Tuning an antibody Fv against a Pseudoalteromonas pentapeptide repeat protein

A phenylalanine on a helix near the C-terminus is the landmark of this site, which also takes in several neighbouring loops. The target is a pentapeptide repeat-containing protein from Pseudoalteromonas, possibly just one domain of it.

Target sequence: MNTIKLHNCEHIFDLLNVDMTESTFEEVDATGSSLNQVNLTESKLEKVKLENAELDSVSFTNANMISINLQNATLSRSNLHNLKISSCNYEGMTIEGIEVFKLLQAYQMQQSAA

Starting Fv: VH: QVQLQESGPGLVAPSQSLSITCTVSGFSLTDYAVNWVRQPPGKGLEWLGMIHINGYTDYNSALKSRLSISKDNSKSQVFLKMNSLHTDDTARYYCARSFMNFLLYWGQGTTLTVSS VL: DIVLTQSPASLSASVGETVTITCRASGNIGKFFAWYQQKQGKSPQLLVYYVSYLMDGVPSRFSGSGSGTQYSLKINSLQPDDFGSYYCQHSNGYITTFGGGTKLEIK

This is the structural model for those sequences.
């Protein structure tokens, strides 16, 4: 597989049926891009900005997410089976309109009463 | 019942390495993070680091180059390794379980003495 | 990195007195703040979490307060069981910092 090196240049890509496995993206501005049927399985995303992104039908199965910023994000109509959340800033986070901090606090009070 | 228990060598020479084991029961290491904290004799608490549910680790920045935390989920064990020991590393070492980012459950601690 | 400056380092008081322990953060930490109590020869115990919530079984004569960078623990009508060491703590979920501690001794 040949390496295409694009440094200090501007391009609009129209990619269809392309194998870009093991590609490296460094200091790339791809604002406003559309990704449809793109396979990023086993990719490493570090310092990637997806602010104001729309994620529809995106699979994160078995994803390992560390230091993610989801402030003011909404999550709905999704499969969260076996999702684990720990060691996060829970301030203002809600599930079904109920503050997560209050849910966790209530759980701990029940454990203490046992 | 949530329990944590530390075990370690007790006495180690300077420049050697420390290995301390935290054995947990009453919860799964895939559900809760575990922290390491030490306390030198007559002094305050110092956080060393933690291991998250997915195995990712965070460390006290002042000690990061000498610390390694790992775990074995199936054995319910968390491991603390510290290299290049100094006499200043003499302390009681605790493991503690996080809940809501606070250290709710603590082990009784194990004493490490670093001496020639 | 957040630094917690706790004062006083030691405090002598009589049973029945009211004492206040303070903790100053080097930056705004909001509600990610707790107090721990440690009795001689024992492991630390979480006492107050999220600034002002008492752990179950903690007497109402304890109260935590503060915001931003200034926090305090107040103990009204000291009882013999209250003597020991107190530590403030901040945690953002991946970094934890303790204050230097306050040793509360019987006068």
């Amino acid at each position: 597989m040949n390496t295409i090196k694009l440094h200090n240049c501007e391009h609009i890509f129209d990619l269809l049926n392309v194998d870009m496995t093991e590609s490296t993206f460094e200091e790339v501005d791809a604002t406003g891009s559309s990704l449809n049927q793109v396979n990023l399985t086993e990719s490493k995303l570090e310092k990637v900005k997806l602010e104001n992104a729309e994620l529809d039908s995106v699979s994160f199965t078995n994803a390992n997410m560390i230091s993610i910023n989801l402030q003011n994000a909404t999550l709905s109509r999704s499969n969260l089976h076996n999702l684990k959340i720990s060691s996060c800033n829970y301030e203002g986070m809600t599930i079904e309109g109920i503050e997560v901090f209050k849910l966790l606090q209530a759980y701990q009070m029940q454990q203490s009463a046992a | 019942q949530v329990q944590l228990q530390e075990s370690g060598p007790g006495l180690v020479a300077p420049s050697q390495s420390l290995s301390i084991t935290c054995t947990v029961s009453g919860f799964s290491l895939t559900d809760y993070a575990v922290n390491w904290v030490r306390q030198p004799p007559g002094k305050g608490l110092e956080w060393l680091g933690m291991i998250h549910i997915n195995g990712y680790t965070d460390y006290n920045s002042a000690l990061k180059s000498r610390l390694s935390i790992s775990k074995d989920n199936s054995k319910s064990q968390v491991f603390l390794k510290m290299n290049s020991l100094h006499t200043d590393d003499t302390a009681r070492y605790y493991c503690a379980r996080s809940f809501m980012n606070f250290l709710l459950y603590w082990g009784q601690g194990t004493t490490l003495t670093v001496s020639s | 990195d957040i630094v917690l400056t706790q004062s006083p380092a030691s405090l002598s008081a009589s049973v029945g007195e009211t004492v206040t322990i303070t903790c100053r953060a080097s930056g705004n930490i909001g509600k990610f703040f707790a107090w721990y109590q440690q009795k001689q020869g024992k492991s630390p115990q979480l006492l107050v979490y999220y600034v002002s919530y008492l752990m179950d079984g903690v007497p109402s004569r304890f109260s935590g307060s503060g915001s931003g960078t200034q926090y305090s623990l107040k103990i009204n009508s000291l009882q013999p069981d209250d003597f020991g060491s107190y530590y403030c703590q901040h945690s953002n979920g991946y970094i934890t910092t303790f204050g230097g501690g306050t040793k509360l001794e019987i006068k």

All structures and binding outcomes here are predictions, with no measurements behind them. H: and L: mark the binder's heavy and light chains, numbered sequentially rather than by an antibody scheme; unprefixed residues, such as that Phe101, are the target's. Each variant is built on and compared with the template, meaning the best design so far.

Variant 1. The predicted effect of H:D31W, H:F99T and L:Y50N on binding is strongly negative. In the template, H:Asp31 forms a salt bridge with Lys84, H:Phe99 lies against Leu104, Tyr107 and Gln108, and L:Tyr50 meets Phe101. No reliable complex emerges, so blaming the lost charge or rings is only an inference.

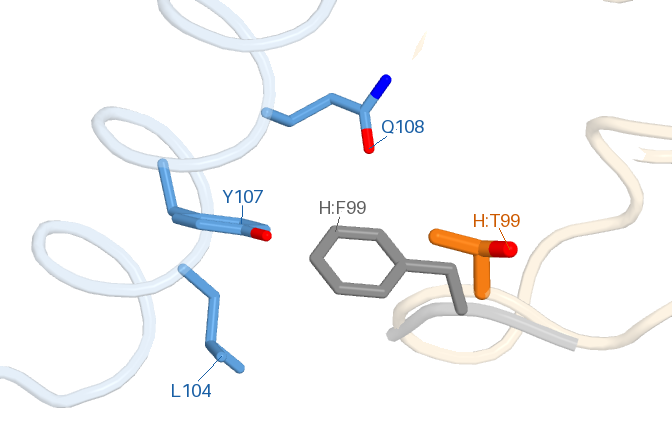
H:F99T beside Leu104, Tyr107 and Gln108, with the old side chain gray, the new one orange and target residues blue. Dashes in these pictures mark polar contacts in a single prediction; only those that persist from model to model count as bonds in the text.

Variant 2. For H:H52Y, H:F99V and L:G93S, the modelled interface binds about the same, so the template stays. H:Tyr52 reaches Ile66 and Ser87, H:Val99 shifts to Gln108 and Met109, and L:Ser93 only grazes the target. The gains may offset losses, including the hydrogen bond from H:Asn54 to Asn64.

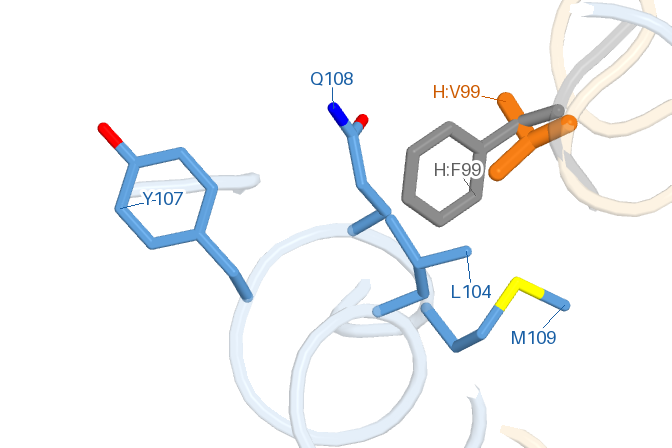
H:F99V with Leu104, Tyr107, Gln108 and Met109.

Variant 3. Next come H:I53L, H:Y56D, H:F102Y and L:I95T; relative to the template, predicted binding deteriorates sharply. H:Ile53 normally rests on Lys84 and Ser86, and H:Tyr56 on Ile66, while the other two lack steady contacts. The new binding geometry is uncertain, but aspartate is plausibly a poor neighbour for hydrophobic Ile66.

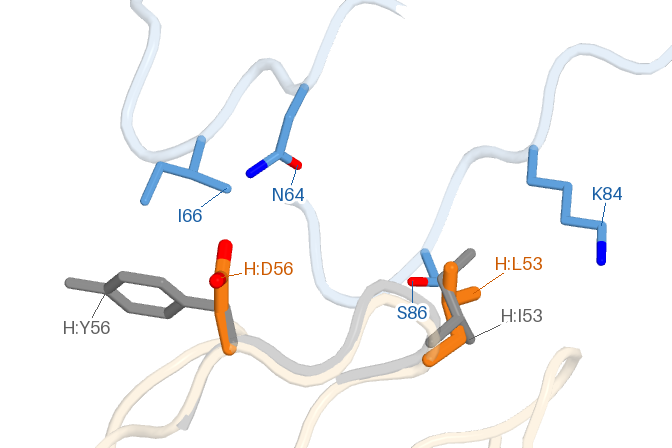
H:I53L and H:Y56D near Asn64, Ile66, Lys84 and Ser86.

Variant 4. If H:I53E, H:L104F, L:Y50N and L:G93L are engineered in, the target is expected to find the Fv a looser partner. H:Glu53 hydrogen-bonds to Ser86 but gives up isoleucine's packing and makes no salt bridge with Lys84. That trade may be the cost, since H:Phe104 and L:Asn50 keep their partners and L:Leu93 adds contact with Cys88 and Asn89.

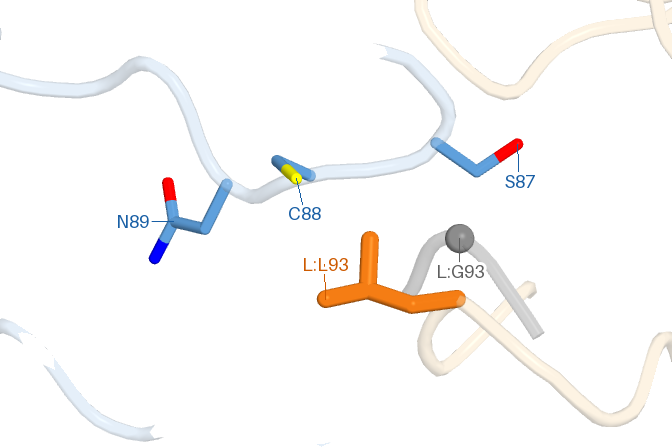
L:G93L alongside Ser87, Cys88 and Asn89.

Variant 5. Following H:I53L, H:Y56R, H:N101R and L:G93D, the target is predicted to be bound far worse than by the template. H:Arg101 loses asparagine's hydrogen bond to the Cys88 backbone, H:Leu53 merely brushes Ser86, and L:Asp93 finds no lasting partner. H:Arg56 still meets Ile66, and L:Lys31 gains a salt bridge with Glu91, which apparently cannot compensate.

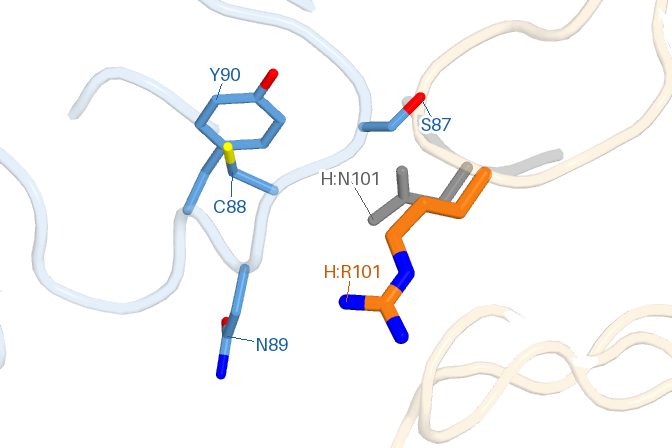
H:N101R with Ser87, Cys88, Asn89 and Tyr90.

Variant 6. The computed effect of H:I53R, H:N54R and H:L104A is strongly negative. The original residues supply packing on Lys84 and Ser86, a hydrogen bond to Asn64, and contact with Gln108, respectively. Two arginines near Lys84 could cause charge repulsion, though there is no trustworthy structure to check.

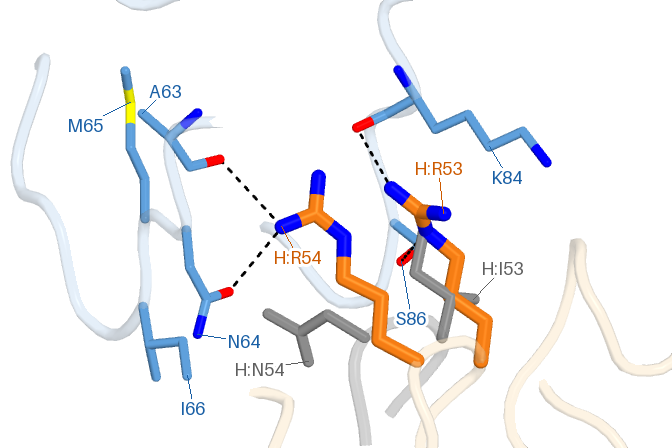
H:I53R and H:N54R near Asn64, Ile66, Lys84 and Ser86.

Variant 7. For H:Y32F, L:D56N and L:G93V, the interface is predicted to bind much as before, and none is kept. H:Phe32, like the tyrosine, has no steady contact, and L:Asn56 still sits against Ser112. L:Val93 adds packing on Ser87 and Cys88 while H:Phe99 loses Tyr107, perhaps an even exchange.

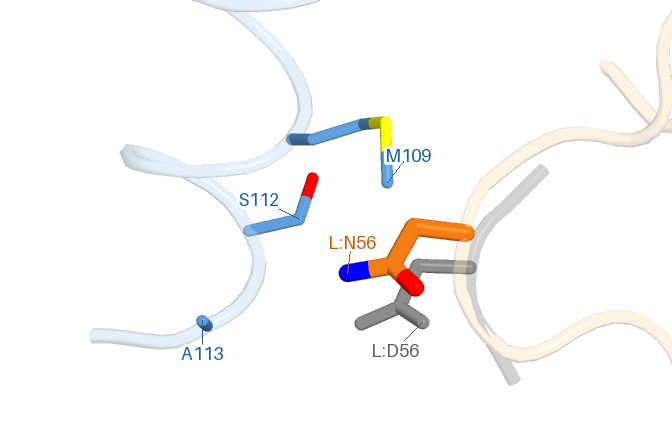
L:D56N beside Met109, Ser112 and Ala113.

Variant 8. With H:A33V, H:L104P and L:F32P, modelled binding persists essentially unchanged, and so does the template. H:Val33 only skims Ser86 and Ser87, H:Pro104 lets go of Gln108, and L:Pro32 leaves Asn89. New packing of L:Lys31 on Glu91 and L:Tyr49 on Gln105 may make up the difference.

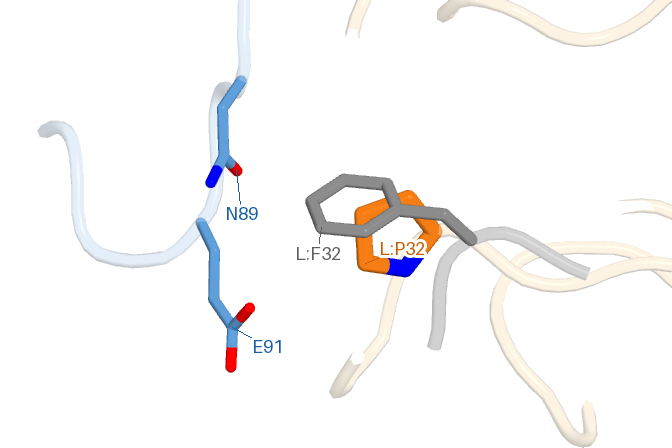
L:F32P with Asn89 and Glu91.

Variant 9. If H:F99L, H:L104D and L:G93S go in, the Fv becomes a much looser partner in the prediction. The heavy-chain mutations remove a ring from the target helix and replace a leucine touching Gln108 with a charge. Burying that charge could be costly, but the complex is too uncertain to tell.

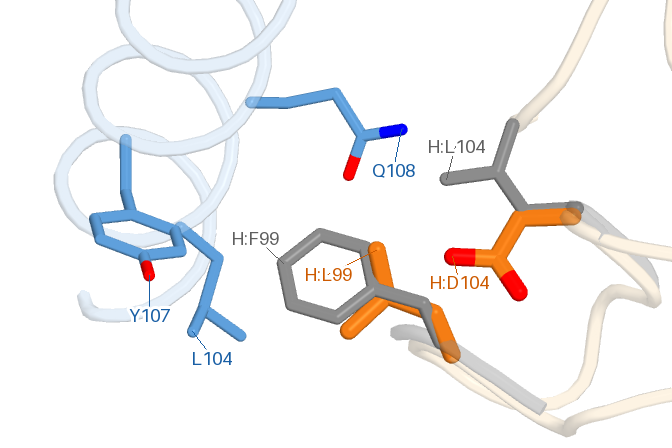
H:F99L and H:L104D near Leu104, Tyr107 and Gln108.

Variant 10. Following H:F99Y, H:M100D and H:L104Q, the target is expected to be bound worse. H:Tyr99 gains a hydrogen bond to the Leu104 backbone, but H:Gln104 hardly reaches Gln108. Where H:Met100 covers both Phe101 and Leu104, aspartate keeps only Leu104, and a carboxylate probably suits this greasy patch poorly.

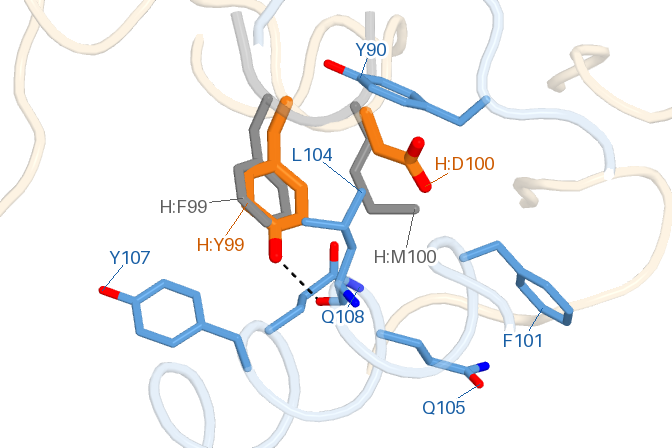
H:F99Y and H:M100D with Phe101, Leu104, Tyr107 and Gln108.

Variant 11. The predicted effect of H:Y32V, H:Y56W, H:M100L and H:N101S is negative. H:Trp56 and H:Leu100 preserve their predecessors' contacts, and H:Val32 stays off the target. The likeliest cause is H:Ser101, which seems too short to keep the hydrogen bond to the Cys88 backbone, although some packing on Tyr107 and Gln108 also disappears.

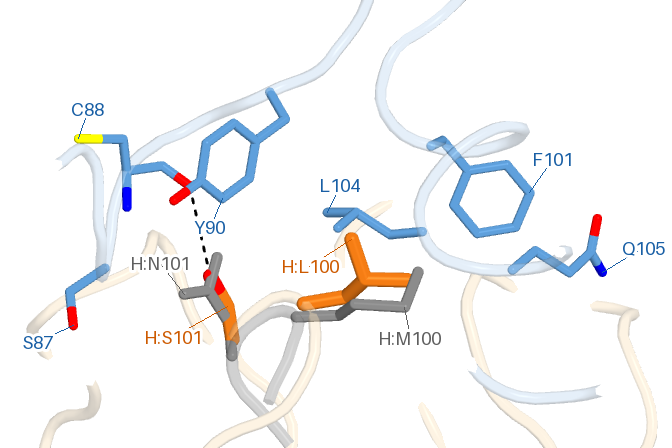
H:M100L and H:N101S near Ser87, Cys88, Phe101 and Leu104.

Variant 12. For H:I53T, L:Y49M and L:D56S, the computed interface binds far worse. Threonine offers less hydrophobic surface to Lys84 and Ser86, methionine lacks the hydroxyl L:Tyr49 can offer Gln105, and serine shortens the residue facing Ser112. Without a dependable model of the complex, these effects cannot be separated.

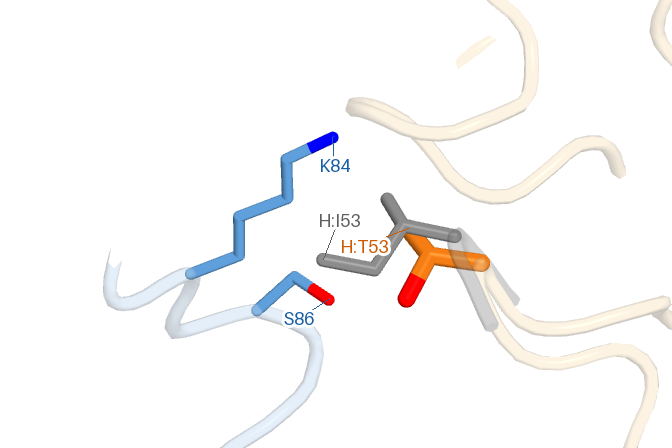
H:I53T beside Lys84 and Ser86.

Variant 13. Next come H:F99Q, L:Y49M and L:Y50F; relative to the template, predicted binding improves. L:Phe50 covers Phe101, Leu104 and Gln105, where tyrosine meets only Phe101. L:Met49 moves from Phe101 and Gln105 to Gln108, and H:Gln99 just brushes Tyr107. Meanwhile H:Met100 trades Phe101 for Tyr107, and the L:Lys31 backbone hydrogen-bonds to Glu91. A ring without a hydroxyl may settle better on the helix's hydrophobic face, but no mutation is isolated. All three carry forward.

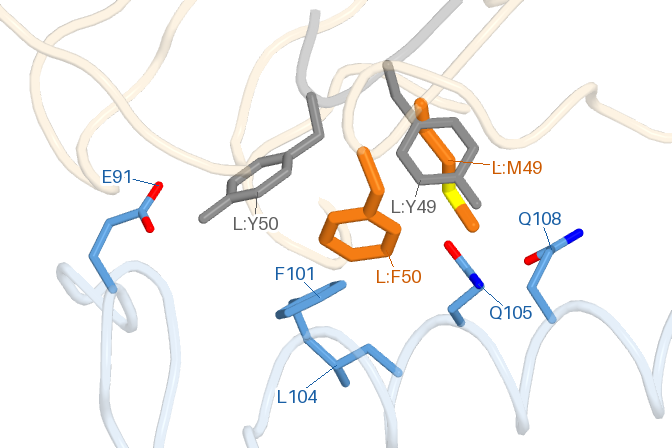
L:Y50F and L:Y49M with Glu91, Phe101, Leu104, Gln105 and Gln108.

Variant 14. If H:N54Q, H:Y56N, H:S98N and L:K31H are added, the target is expected to find the Fv a tighter partner. H:Gln54, one methylene longer, keeps the Asn64 hydrogen bond and adds one to the Met65 backbone. L:His31 gains a side-chain hydrogen bond to Glu91, though the L:Phe32 backbone loses its own. H:Asn56 still touches Ile66, H:Asn98 remains marginal, and H:His52 now bonds to Ser87. The richer polar network plausibly explains the gain, and all four join the template.

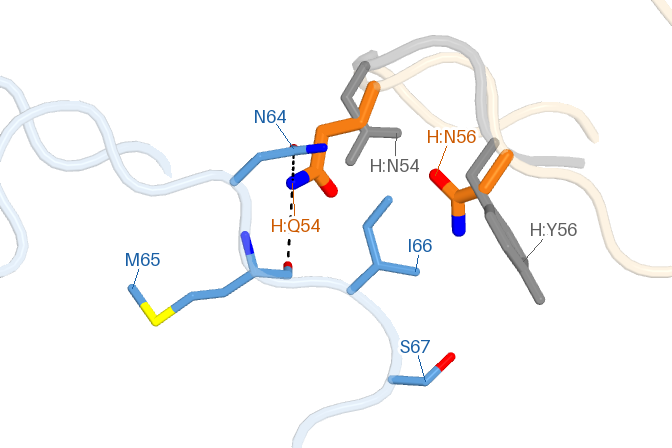
H:N54Q and H:Y56N alongside Asn64, Met65, Ile66 and Ser67.

Variant 15. Following H:D31Y, H:Q54H and H:N101L, the target is predicted to be bound far worse. All three new side chains touch it, yet the Lys84 salt bridge vanishes, along with hydrogen bonds to Asn64, Met65 and Cys88. The H:Thr30 backbone also releases Lys84. Packing alone seems a poor substitute along these loops.

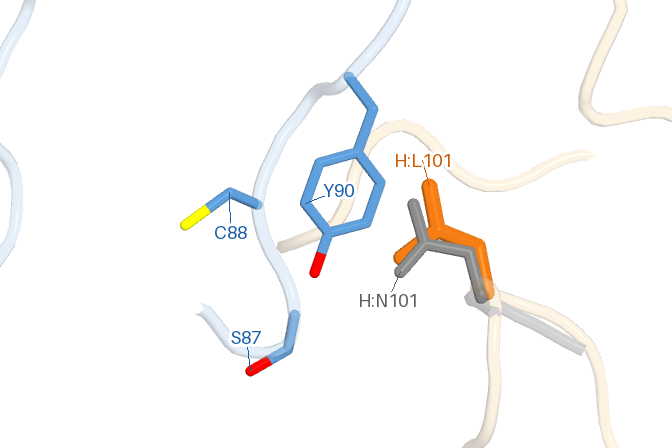
H:N101L with Ser87, Cys88 and Tyr90.

Variant 16. The modelled effect of H:M100K, L:F32L and L:N92S is negative. In this template L:Phe32 spans Tyr90, Glu91, Phe101 and Leu104, whereas leucine retains only Tyr90. H:Lys100 gains hydrogen bonds to Tyr90 and Gln108 but leaves Tyr107, and L:Ser92 preserves the backbone pairing with Asn89. Lost hydrophobic coverage probably outweighs the new bonds.

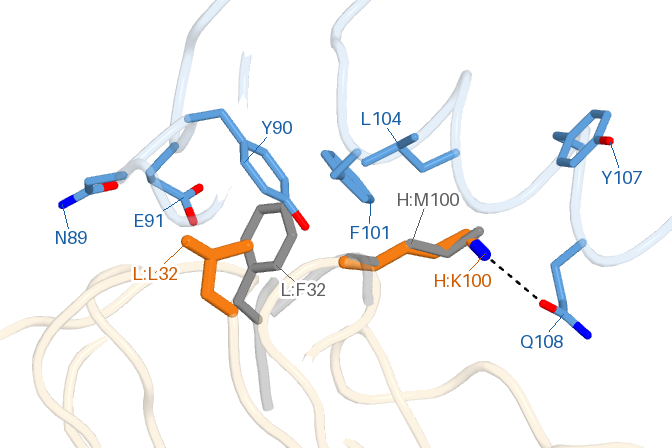
L:F32L and H:M100K near Tyr90, Glu91, Phe101, Leu104, Tyr107 and Gln108.

Variant 17. For H:L104H, L:F32K, L:D56E and L:G93E, the interface is predicted to bind far worse. L:Phe32 is the best connected of the four; the others lie by Gln108, Ser112, or Ser87 and Cys88. Putting a charge in its largely hydrophobic niche is a reasonable suspect, though no credible bound arrangement is available to confirm it.

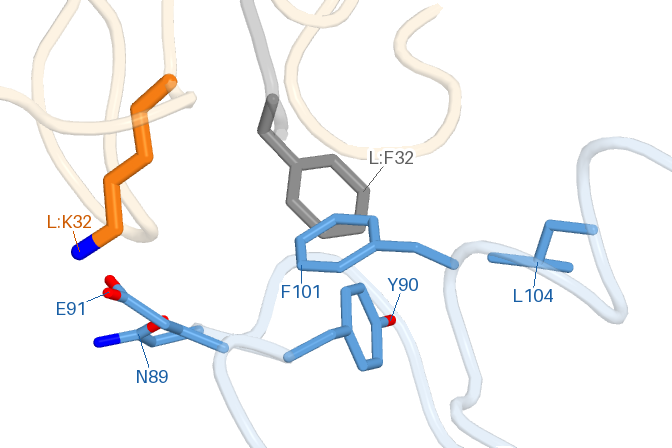
L:F32K with Asn89, Tyr90, Glu91, Phe101 and Leu104.

The best design is variant 14, predicted to bind far better than the start. It carries H:N54Q, H:Y56N, H:S98N, H:F99Q, L:K31H, L:Y49M and L:Y50F.

Final Fv: VH: QVQLQESGPGLVAPSQSLSITCTVSGFSLTDYAVNWVRQPPGKGLEWLGMIHIQGNTDYNSALKSRLSISKDNSKSQVFLKMNSLHTDDTARYYCARNQMNFLLYWGQGTTLTVSS VL: DIVLTQSPASLSASVGETVTITCRASGNIGHFFAWYQQKQGKSPQLLVMFVSYLMDGVPSRFSGSGSGTQYSLKINSLQPDDFGSYYCQHSNGYITTFGGGTKLEIK

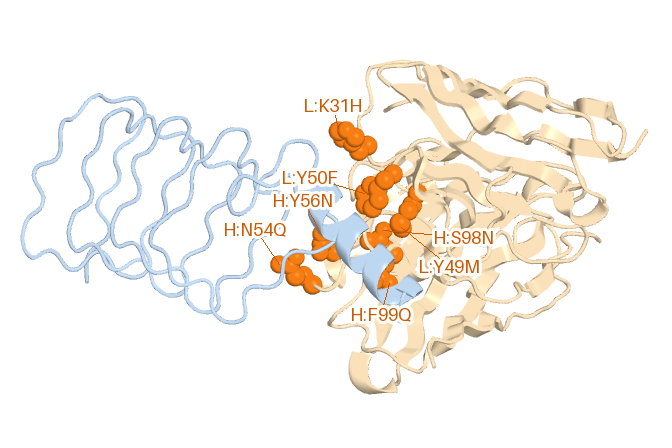
The whole final complex, with the target pale blue, the binder pale orange and side chains that differ from the start as orange spheres.

So what does this target want? Mutations always come in groups here, so preferences at single positions are inferences. Along the loops, the predictions favor well-placed polar groups: H:Asp31 for Lys84, H:Gln54 for Asn64 and Met65, H:Asn101 for the Cys88 backbone, and L:His31 for Glu91. They also favor the branched, hydrophobic H:Ile53 against Lys84 and Ser86. On the helix they favor nonpolar coverage, with L:Phe32 and L:Phe50 over Phe101 and Leu104, and H:Met100 against Leu104 and Tyr107. The rings of H:Tyr56 and H:Phe99 appear dispensable in suitable company.

Avoid replacing H:Asp31, H:Ile53, H:Met100 or H:Asn101, since every variant that does so has weaker predicted binding. The predictions also argue against charges facing Phe101 and Leu104, and against trading the loop hydrogen bonds for bulk.